# A nanobody against a RelE/StbE family toxin

The surface we are looking at lies near the N-terminus of a small protein, where the first few residues lead into a strand with helices alongside. It mixes aromatic and aliphatic side chains with polar and positively charged ones. Our target is an addiction module toxin of the RelE/StbE family, from the Parcubacteria group, and the sequence may represent just one domain.

The target: MLSVHYHKNFKKQFKRLPKNIQNKFGMKLAAFLSESYSMELNNHSLTGEWRGHRSIDITGDIRAVYKIENETNLLVAIGSHNQLYK

The starting nanobody: QVQLQESGGGLVQPGGSLRLSCAASGRTFGSYAMGWFRQAPGKGREFVASILSELGLTDYTDSVKGRFTISRDNAKNTMYLQMNNLKPEDTATYYCARARPGVLGHREDDMDHWGQGTQVTVSS

Computed backbone of the complex, before any changes:
């Protein structure tokens, strides 16, 4: 089981999210820890500026971005599609 | 190997406060959910509070909301439960526990490591 770590940028963005979204992230994280490629997560590779990173769905619009680094999952950003991919 | 040790229990009057500590050894914190459970005499062990890792996401059973606060000190590898405005109904043995990977720590069946328990008695 790969561990999960949180980049300081992720933590800053997370703290600004509404409580209901923070709770939804907790549910999605549980799913991720159980099976990283579960269909509900829509886990996929990113391109361009986010090359080498992956995305998982938190809500219909909110995404969490991570990368695999030294056999760990490092969460680097969380936000709306527009906030992350501009 | 994970070992958990509770402390801070005792006898307190109604309306009083206690702070429980759960000292952990080994690779316990980080991505794991941690929780507090309690067991009153003649009853099953019930969920009290949980905290998810260093994000600080918390949850509480309804009867303790507004009175109990769960927290973590990652540097000390210690989890806390601040219990304010204690009531006789809070009398129980309190256990800290670590959840298996991939669960949020709300259910007794999700926990794979348990402390020995500390007694909290609220009596007039």
């Amino acid at each position: 089981m790969l561990s999960v770590h949180y980049h300081k940028n992720f933590k800053k963005q997370f703290k600004r999210l509404p409580k209901n979204i923070q709770n939804k992230f907790g549910m999605k994280l549980a799913a991720f820890l159980s099976e990283s490629y579960s269909m509900e997560l829509n886990n996929h590779s990113l391109t361009g500026e986010w090359r080498g990173h992956r995305s998982i769905d938190i809500t219909g619009d909110i995404r969490a971005v991570y990368k695999i680094e030294n056999e760990t999952n490092l969460l680097v950003a969380i936000g709306s599609h527009n906030q992350l991919y501009k | 190997q994970v070992q958990l040790q509770e402390s801070g229990g005792g006898l307190v009057q109604p309306g009083g406060s206690l702070r429980l500590s759960c000292a952990a050894s080994g690779r316990t914190f980080g991505s794991y959910a941690m929780g507090w459970f309690r067991q009153a005499p003649g009853k099953g062990r019930e969920f009290v509070a949980s905290i998810l890792s260093e994000l600080g996401l918390t949850d509480y059973t309804d009867s303790v909301k507004g009175r109990f606060t769960i927290s973590r000190d990652n540097a000390k590898n210690t989890m806390y439960l601040q219990m304010n405005n204690l009531k006789p109904e809070d009398t129980a043995t309190y256990y800290c526990a670590r959840a298996r990977p991939g669960v949020l720590g709300h259910r007794e069946d999700d926990m794979d490591h348990w402390g020995q328990g500390t007694q909290v008695t609220v009596s007039s």

Numbering runs sequentially along each chain and follows no antibody scheme. All swaps are in the nanobody, and each trial is made on the best design so far, the current lead. Every structure and every effect on binding that follows comes from computation, with nothing measured at the bench.

## Trial 1: threonine in place of Pro101, arginine in place of His106

Both positions lie in the nanobody's CDR3 loop. The starting design cannot be placed reliably on the target, so we have no old contacts to describe.

The modelled interface improves, and this variant becomes the current lead. Thr101 grazes the target's Ser3 and Val4, while Arg106 finds no consistent partner. Removing proline may free the loop to approach the strand, but we cannot separate the two swaps.

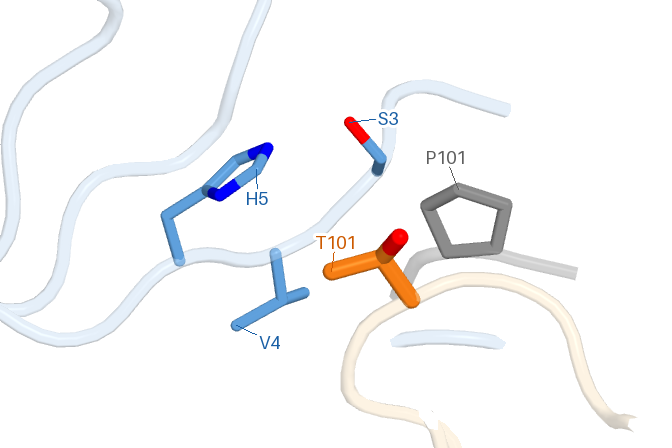
Threonine (orange) in place of Pro101 (gray), with the old binder overlaid on the new pose near the target's Ser3, Val4 and His5 (blue). Throughout, dashed lines are the polar contacts of just the one model drawn; some don't hold up in repeat predictions, and the text doesn't count them.

## Trial 2: methionine in place of Glu54, valine in place of Leu55, phenylalanine in place of Gly102

In CDR2, Glu54 forms a salt bridge with the target's Lys11, and Leu55 nestles among the target's Tyr6, Phe10, Phe14 and Phe25. In CDR3, the backbone of Gly102 hydrogen-bonds to that same tyrosine.

This variant is predicted to bind far worse, and it has no reliable pose. Losing a charge pair and shortening the leucine are both plausible costs.

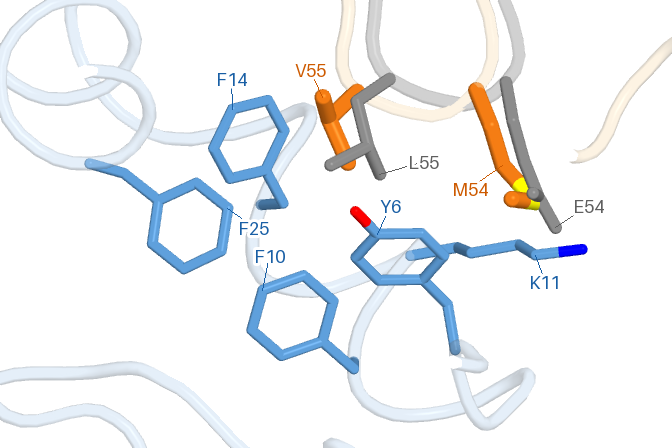
Valine in place of Leu55 and methionine in place of Glu54, with the target's Tyr6, Phe10, Lys11, Phe14 and Phe25.

## Trial 3: phenylalanine in place of Glu54, isoleucine in place of Leu57, isoleucine in place of Thr101

Glu54 again gives up its pairing with the target's Lys11. Leu57, also in CDR2, rests against the target's helical Phe14 and Gln22, while Thr101 only brushes the target.

We expect a much weaker binder, and its placement is uncertain. Phenylalanine cannot form the salt bridge, which may matter, though either isoleucine could contribute.

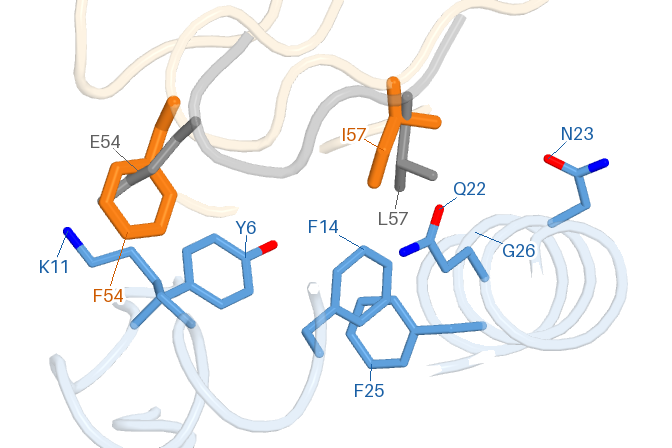
Isoleucine in place of Leu57 and phenylalanine in place of Glu54, overlaid on the earlier pose near the target's Lys11, Phe14 and Gln22.

## Trial 4: isoleucine in place of Leu55, tryptophan in place of Gly102

Leu55 sits in the target's aromatic cluster, and Gly102 holds the target's Tyr6 through its backbone.

The pair is predicted to be harmful, leaving no dependable pose. Isoleucine is as greasy as leucine but branches closer to the backbone, so it may fit differently. Tryptophan might also crowd the strand.

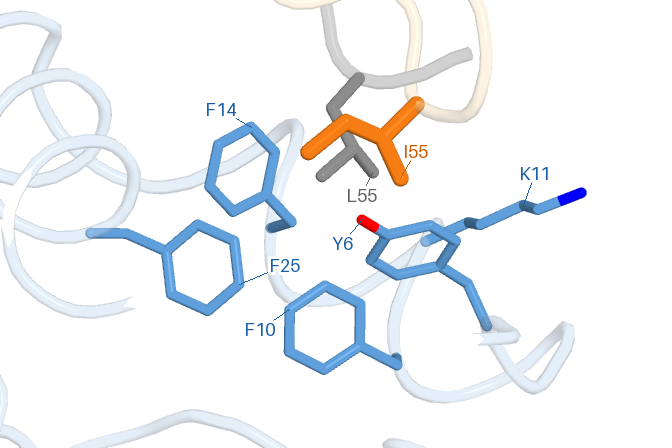
Isoleucine in place of Leu55, among the target's Tyr6, Phe10, Phe14 and Phe25.

## Trial 5: phenylalanine in place of Leu52, tyrosine in place of Gly56, lysine in place of Gly102

In CDR2, Leu52 skims the target's Tyr6, and Gly56 makes a backbone hydrogen bond to the target's Lys19. Gly102 makes its own to Tyr6.

The modelled interface deteriorates, and the pose is in doubt. Two glycines gain large side chains at once, which could disturb those backbone bonds.

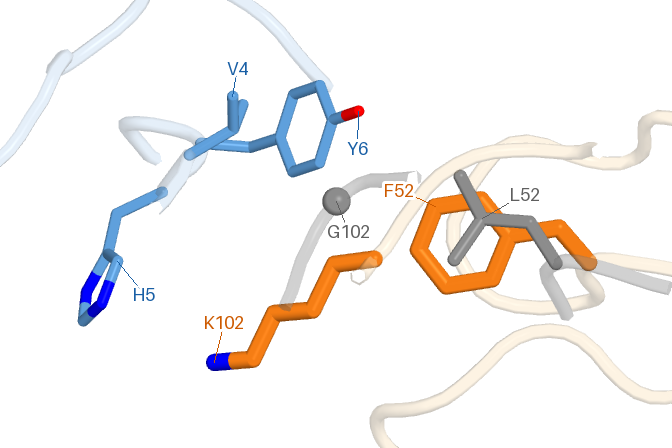
Lysine in place of Gly102 and phenylalanine in place of Leu52, beside the target's Val4, His5 and Tyr6.

## Trial 6: tryptophan in place of Arg100, histidine in place of Thr101, methionine in place of Gly102

These CDR3 neighbours follow the start of the target's chain: Arg100 lies against its Met1, Thr101 grazes its Ser3 and Val4, and Gly102 bonds to its Tyr6.

Together the swaps are predicted to be deleterious. With no trustworthy pose, we can only suspect too much bulk along the strand.

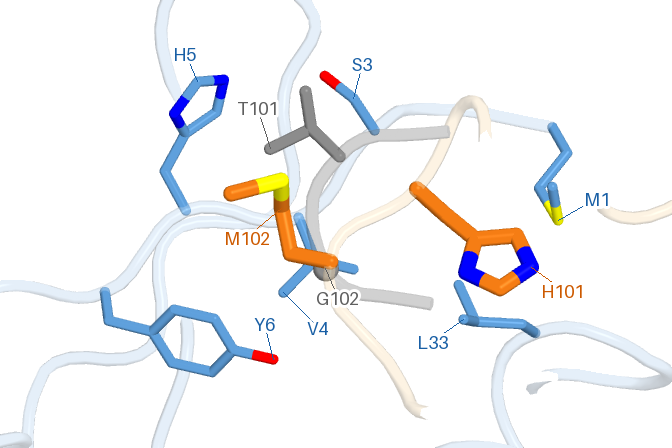
Methionine in place of Gly102 and histidine in place of Thr101, overlaid on the earlier pose near the target's Ser3, Val4, His5 and Tyr6.

## Trial 7: phenylalanine in place of Leu52, serine in place of Leu55, valine in place of Leu104

Leu52 lightly meets the target's Tyr6, Leu55 occupies the aromatic cluster, and Leu104 in CDR3 has no lasting contact.

Predicted binding is far worse, with no settled placement. Serine is the natural suspect, since a small polar group would leave those rings poorly covered, but it is not tested alone.

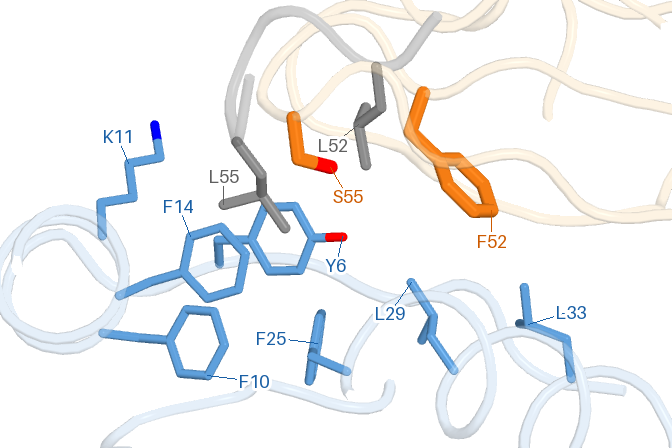
Serine in place of Leu55 and phenylalanine in place of Leu52, near the target's Tyr6, Phe10, Phe14 and Phe25.

## Trial 8: glycine in place of Leu52, aspartate in place of Gly102

Both old residues meet the target's Tyr6, Leu52 faintly and Gly102 through a backbone hydrogen bond.

The variant is expected to be a weaker binder, and its pose is unreliable. Glycine may loosen CDR2, or aspartate may pay a price for burying its charge.

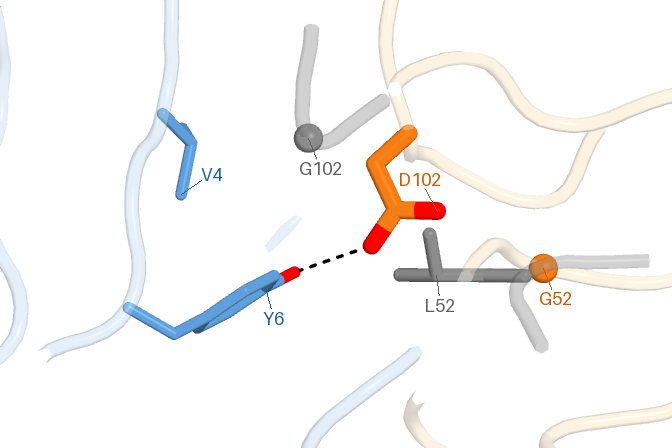
Aspartate in place of Gly102 and glycine in place of Leu52, beside the target's Val4 and Tyr6.

## Trial 9: glutamine in place of Thr101

Thr101 makes only glancing contact with the target's Ser3 and Val4.

The swap is predicted to be neutral, so the current lead keeps threonine. Glutamine reaches over to lie against the target's His5, apparently without a net gain.

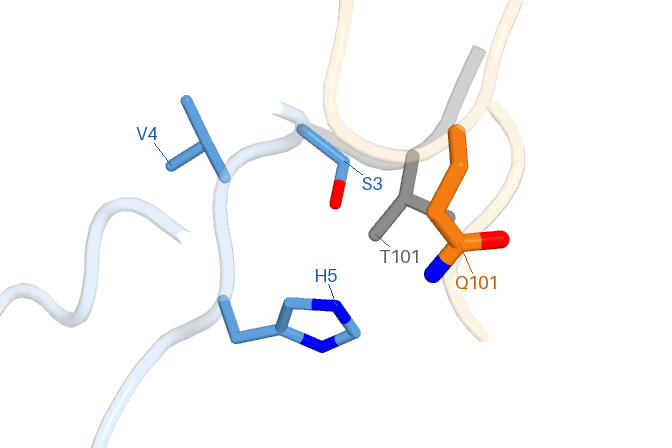
Glutamine in place of Thr101, alongside the target's Ser3, Val4 and His5.

## Trial 10: tyrosine in place of Leu52, asparagine in place of Leu57, glutamate in place of Leu104

Of these leucines, Leu57 is the most engaged, leaning on the target's Phe14 and Gln22. Leu52 just reaches the target's Tyr6, and Leu104 has no regular partner.

The modelled interface deteriorates sharply, and no clear pose emerges. Asparagine is probably a poor partner for a phenylalanine ring, although the other swaps may share the blame.

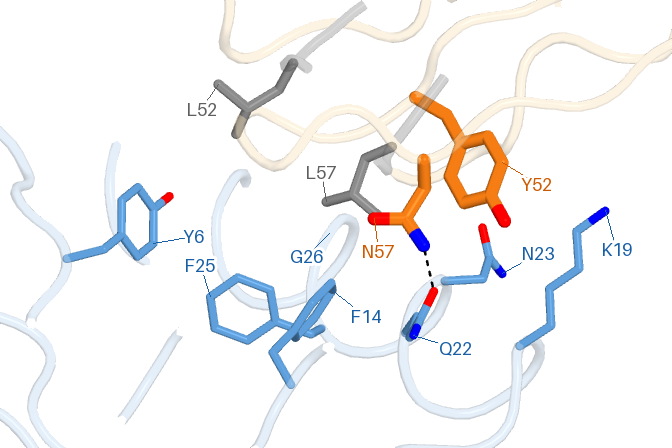
Asparagine in place of Leu57 and tyrosine in place of Leu52, near the target's Tyr6, Phe14 and Gln22.

## Trial 11: asparagine in place of Gly102

With no side chain, Gly102 offers just its backbone hydrogen bond to the target's Tyr6.

This variant is predicted to bind far better and becomes the current lead. Asn102 keeps that bond, adds another to the backbone of the target's Val4, and fits against both residues. Elsewhere, Leu55 now also contacts the target's Lys11, and the nanobody's Val103 contacts Val4.

Here the credit belongs to a single swap. A short, uncharged amide can both donate and accept hydrogen bonds, which probably suits the strand's backbone. The earlier replacements here were bulkier or charged, though none came alone.

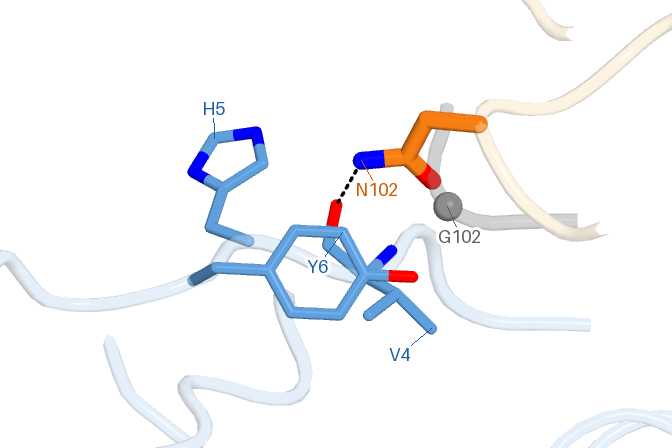
Asparagine in place of Gly102, against the target's Val4, His5 and Tyr6.

## Trial 12: methionine in place of Leu55, glycine in place of Thr101, leucine in place of Val103

In the current lead, Leu55 contacts the target's four aromatics and Lys11, and Thr101 brushes the target's Leu33. Val103 sits between strand and helix, against the target's Val4, Leu29 and Leu33.

The combination is predicted to be very harmful, and the pose becomes uncertain. Reshaping two hydrophobic contacts may spoil their fit, and glycine could slacken CDR3.

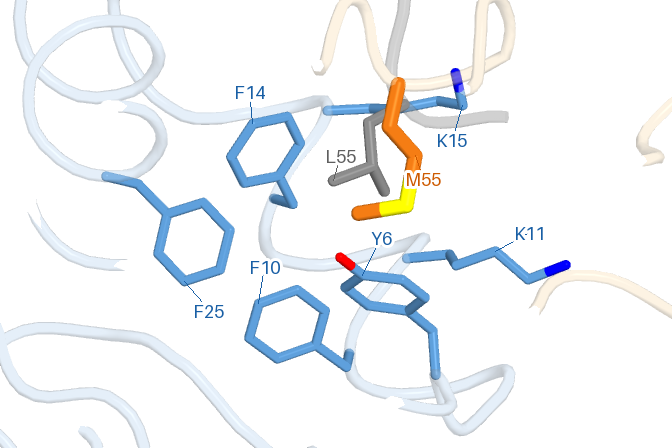
Methionine in place of Leu55, with the target's Tyr6, Phe10, Lys11, Phe14 and Phe25.

## Trial 13: arginine in place of Leu52, methionine in place of Leu55, glycine in place of Leu104

Leu52 now rests properly on the target's Tyr6, with Leu55 in the aromatic cluster. Leu104 skims the target's Ala30.

A much weaker binder is expected, again without a credible pose. Flexible methionine may fill the cluster less well than leucine, and arginine brings positive charge toward a surface that already carries lysines.

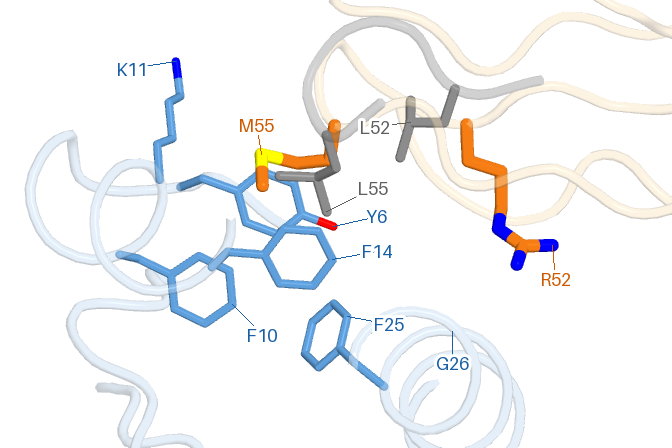
Methionine in place of Leu55 and arginine in place of Leu52, near the target's Tyr6, Phe10, Lys11, Phe14 and Phe25.

## Trial 14: phenylalanine in place of Leu52, tryptophan in place of Leu55

Both leucines touch the target's Tyr6, and Leu55 also reaches the target's three phenylalanines and Lys11.

These swaps are predicted to be strongly deleterious, and the nanobody cannot be placed with confidence. Rings can pair well with rings, but there may be no room here for two more.

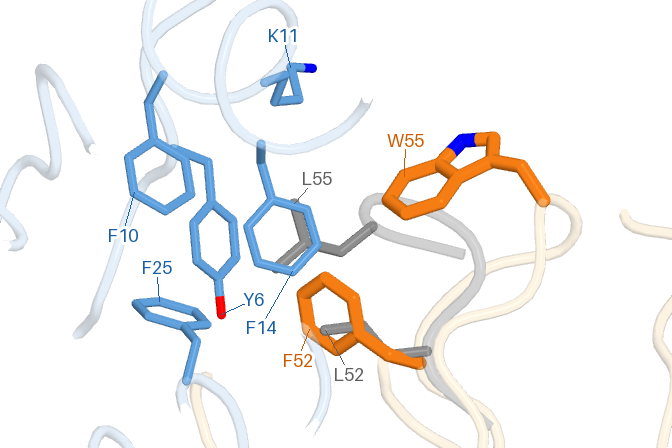
Tryptophan in place of Leu55 and phenylalanine in place of Leu52, overlaid on the earlier pose by the target's Tyr6, Phe10, Phe14 and Phe25.

## Trial 15: glutamate in place of Thr58, isoleucine in place of Asn102

Thr58, in CDR2, grazes the target's Lys19 and Asn23. Asn102 hydrogen-bonds to the target's Val4 and Tyr6.

The variant is predicted to bind much worse and lacks a reliable pose. Isoleucine has no polar side chain to offer the strand, a likely cost, though we cannot isolate glutamate's part.

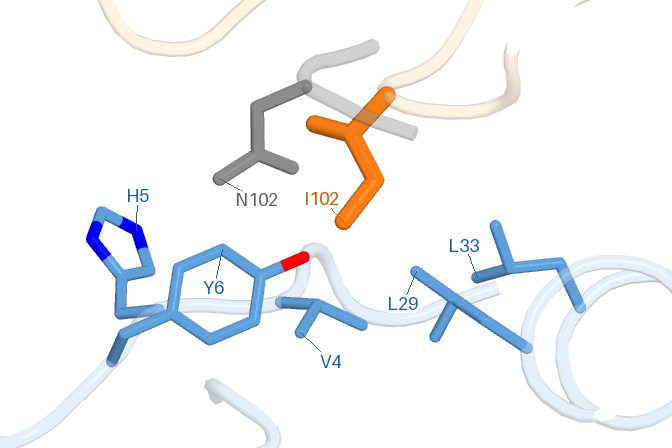
Isoleucine in place of Asn102, near the target's Val4, His5 and Tyr6.

## Trial 16: phenylalanine in place of Leu57, leucine in place of Asn102

Leu57 lies on the target's Phe14 and Gln22, while Asn102 grips the target's strand.

Here the modelled interface deteriorates badly, and the placement is doubtful. Leucine resembles asparagine in shape but lacks its amide, suggesting that polarity matters at position 102. The larger ring at position 57 could also be responsible.

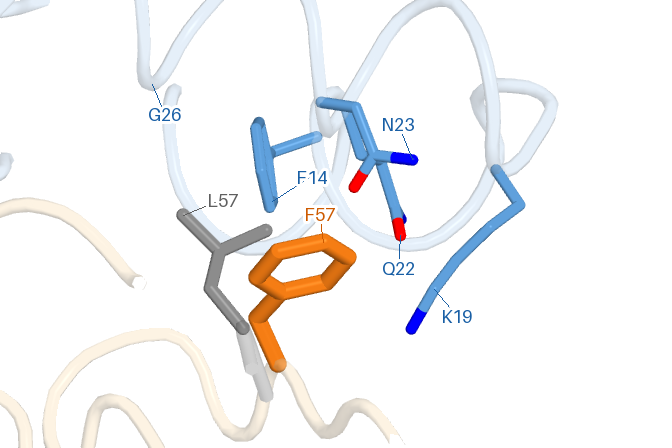
Phenylalanine in place of Leu57, beside the target's Phe14, Lys19 and Gln22.

## Trial 17: asparagine in place of Gly56, glutamine in place of Thr101, asparagine in place of Gly105

Gly56 has a backbone hydrogen bond to the target's Lys19, Thr101 just reaches the target's Leu33, and Gly105 in CDR3 has no persistent contact.

The set is predicted to be beneficial, and all three swaps enter the current lead. Gln101 hydrogen-bonds to the backbone of the target's Leu2 and Val4 and rests on Leu33. Asn56 preserves the bond to Lys19, Asn105 finds no stable partner, and Asn102 no longer nestles against Val4.

The glutamine's new bonds are a tempting explanation. Yet that swap alone was predicted to be neutral before Asn102 arrived, so it may depend on its neighbours, or the two new asparagines may help shape the loops.

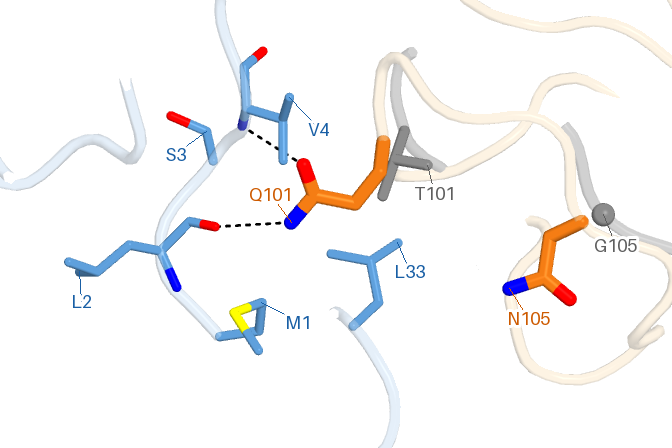
Glutamine in place of Thr101 and asparagine in place of Gly105, with the target's Leu2, Ser3, Val4 and Leu33.

## Trial 18: isoleucine in place of Leu104

Leu104 makes only slight contact with the target's Ala30.

The swap is predicted to be harmless but no help, and the current lead keeps leucine. Isoleucine settles against the target's Gly26, apparently trading one peripheral helix contact for another.

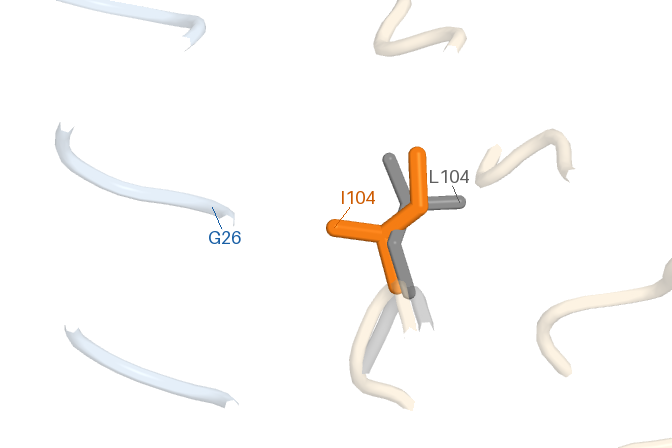
Isoleucine in place of Leu104, next to the target's Gly26.

## What this target wants from a binder

The best design overall comes from trial 17: QVQLQESGGGLVQPGGSLRLSCAASGRTFGSYAMGWFRQAPGKGREFVASILSELNLTDYTDSVKGRFTISRDNAKNTMYLQMNNLKPEDTATYYCARARQNVLNRREDDMDHWGQGTQVTVSS

It differs from the start by Asn56, Gln101, Asn102, Asn105 and Arg106. It is expected to be a much stronger binder than the start, although the modelled interface is only moderately confident.

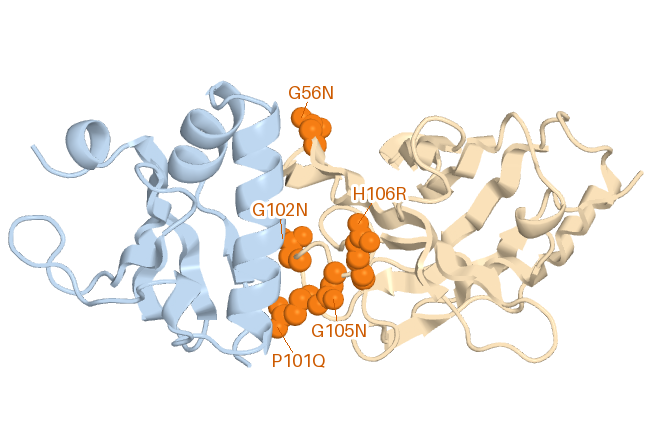
The whole final complex, with the target pale blue, the nanobody pale orange, and side chains that differ from the start as orange spheres.

In CDR2, the predictions favor medium-sized aliphatic side chains against the target's aromatics. Leu55 sits among the target's Tyr6, Phe10, Phe14 and Phe25, flanked by Leu52 on Tyr6 and Leu57 on Phe14 and Gln22. Glu54 supplies a negative charge for the target's Lys11, and the backbone at position 56 bonds to the target's Lys19.

In CDR3, they favor uncharged amides along the start of the target's chain. Asparagine at position 102, bonded through its backbone to the target's Tyr6, is the clearest single gain. Gln101 bonds to the backbone of the target's Leu2 and Val4, and the small, hydrophobic Val103 fits against the target's Val4, Leu29 and Leu33.

The predictions argue against removing the charge at 54, resizing or reshaping the CDR2 leucines, and putting bulky, greasy or charged side chains at 102. Those warnings all come from combined swaps, so we should hold them more loosely than the case for Asn102.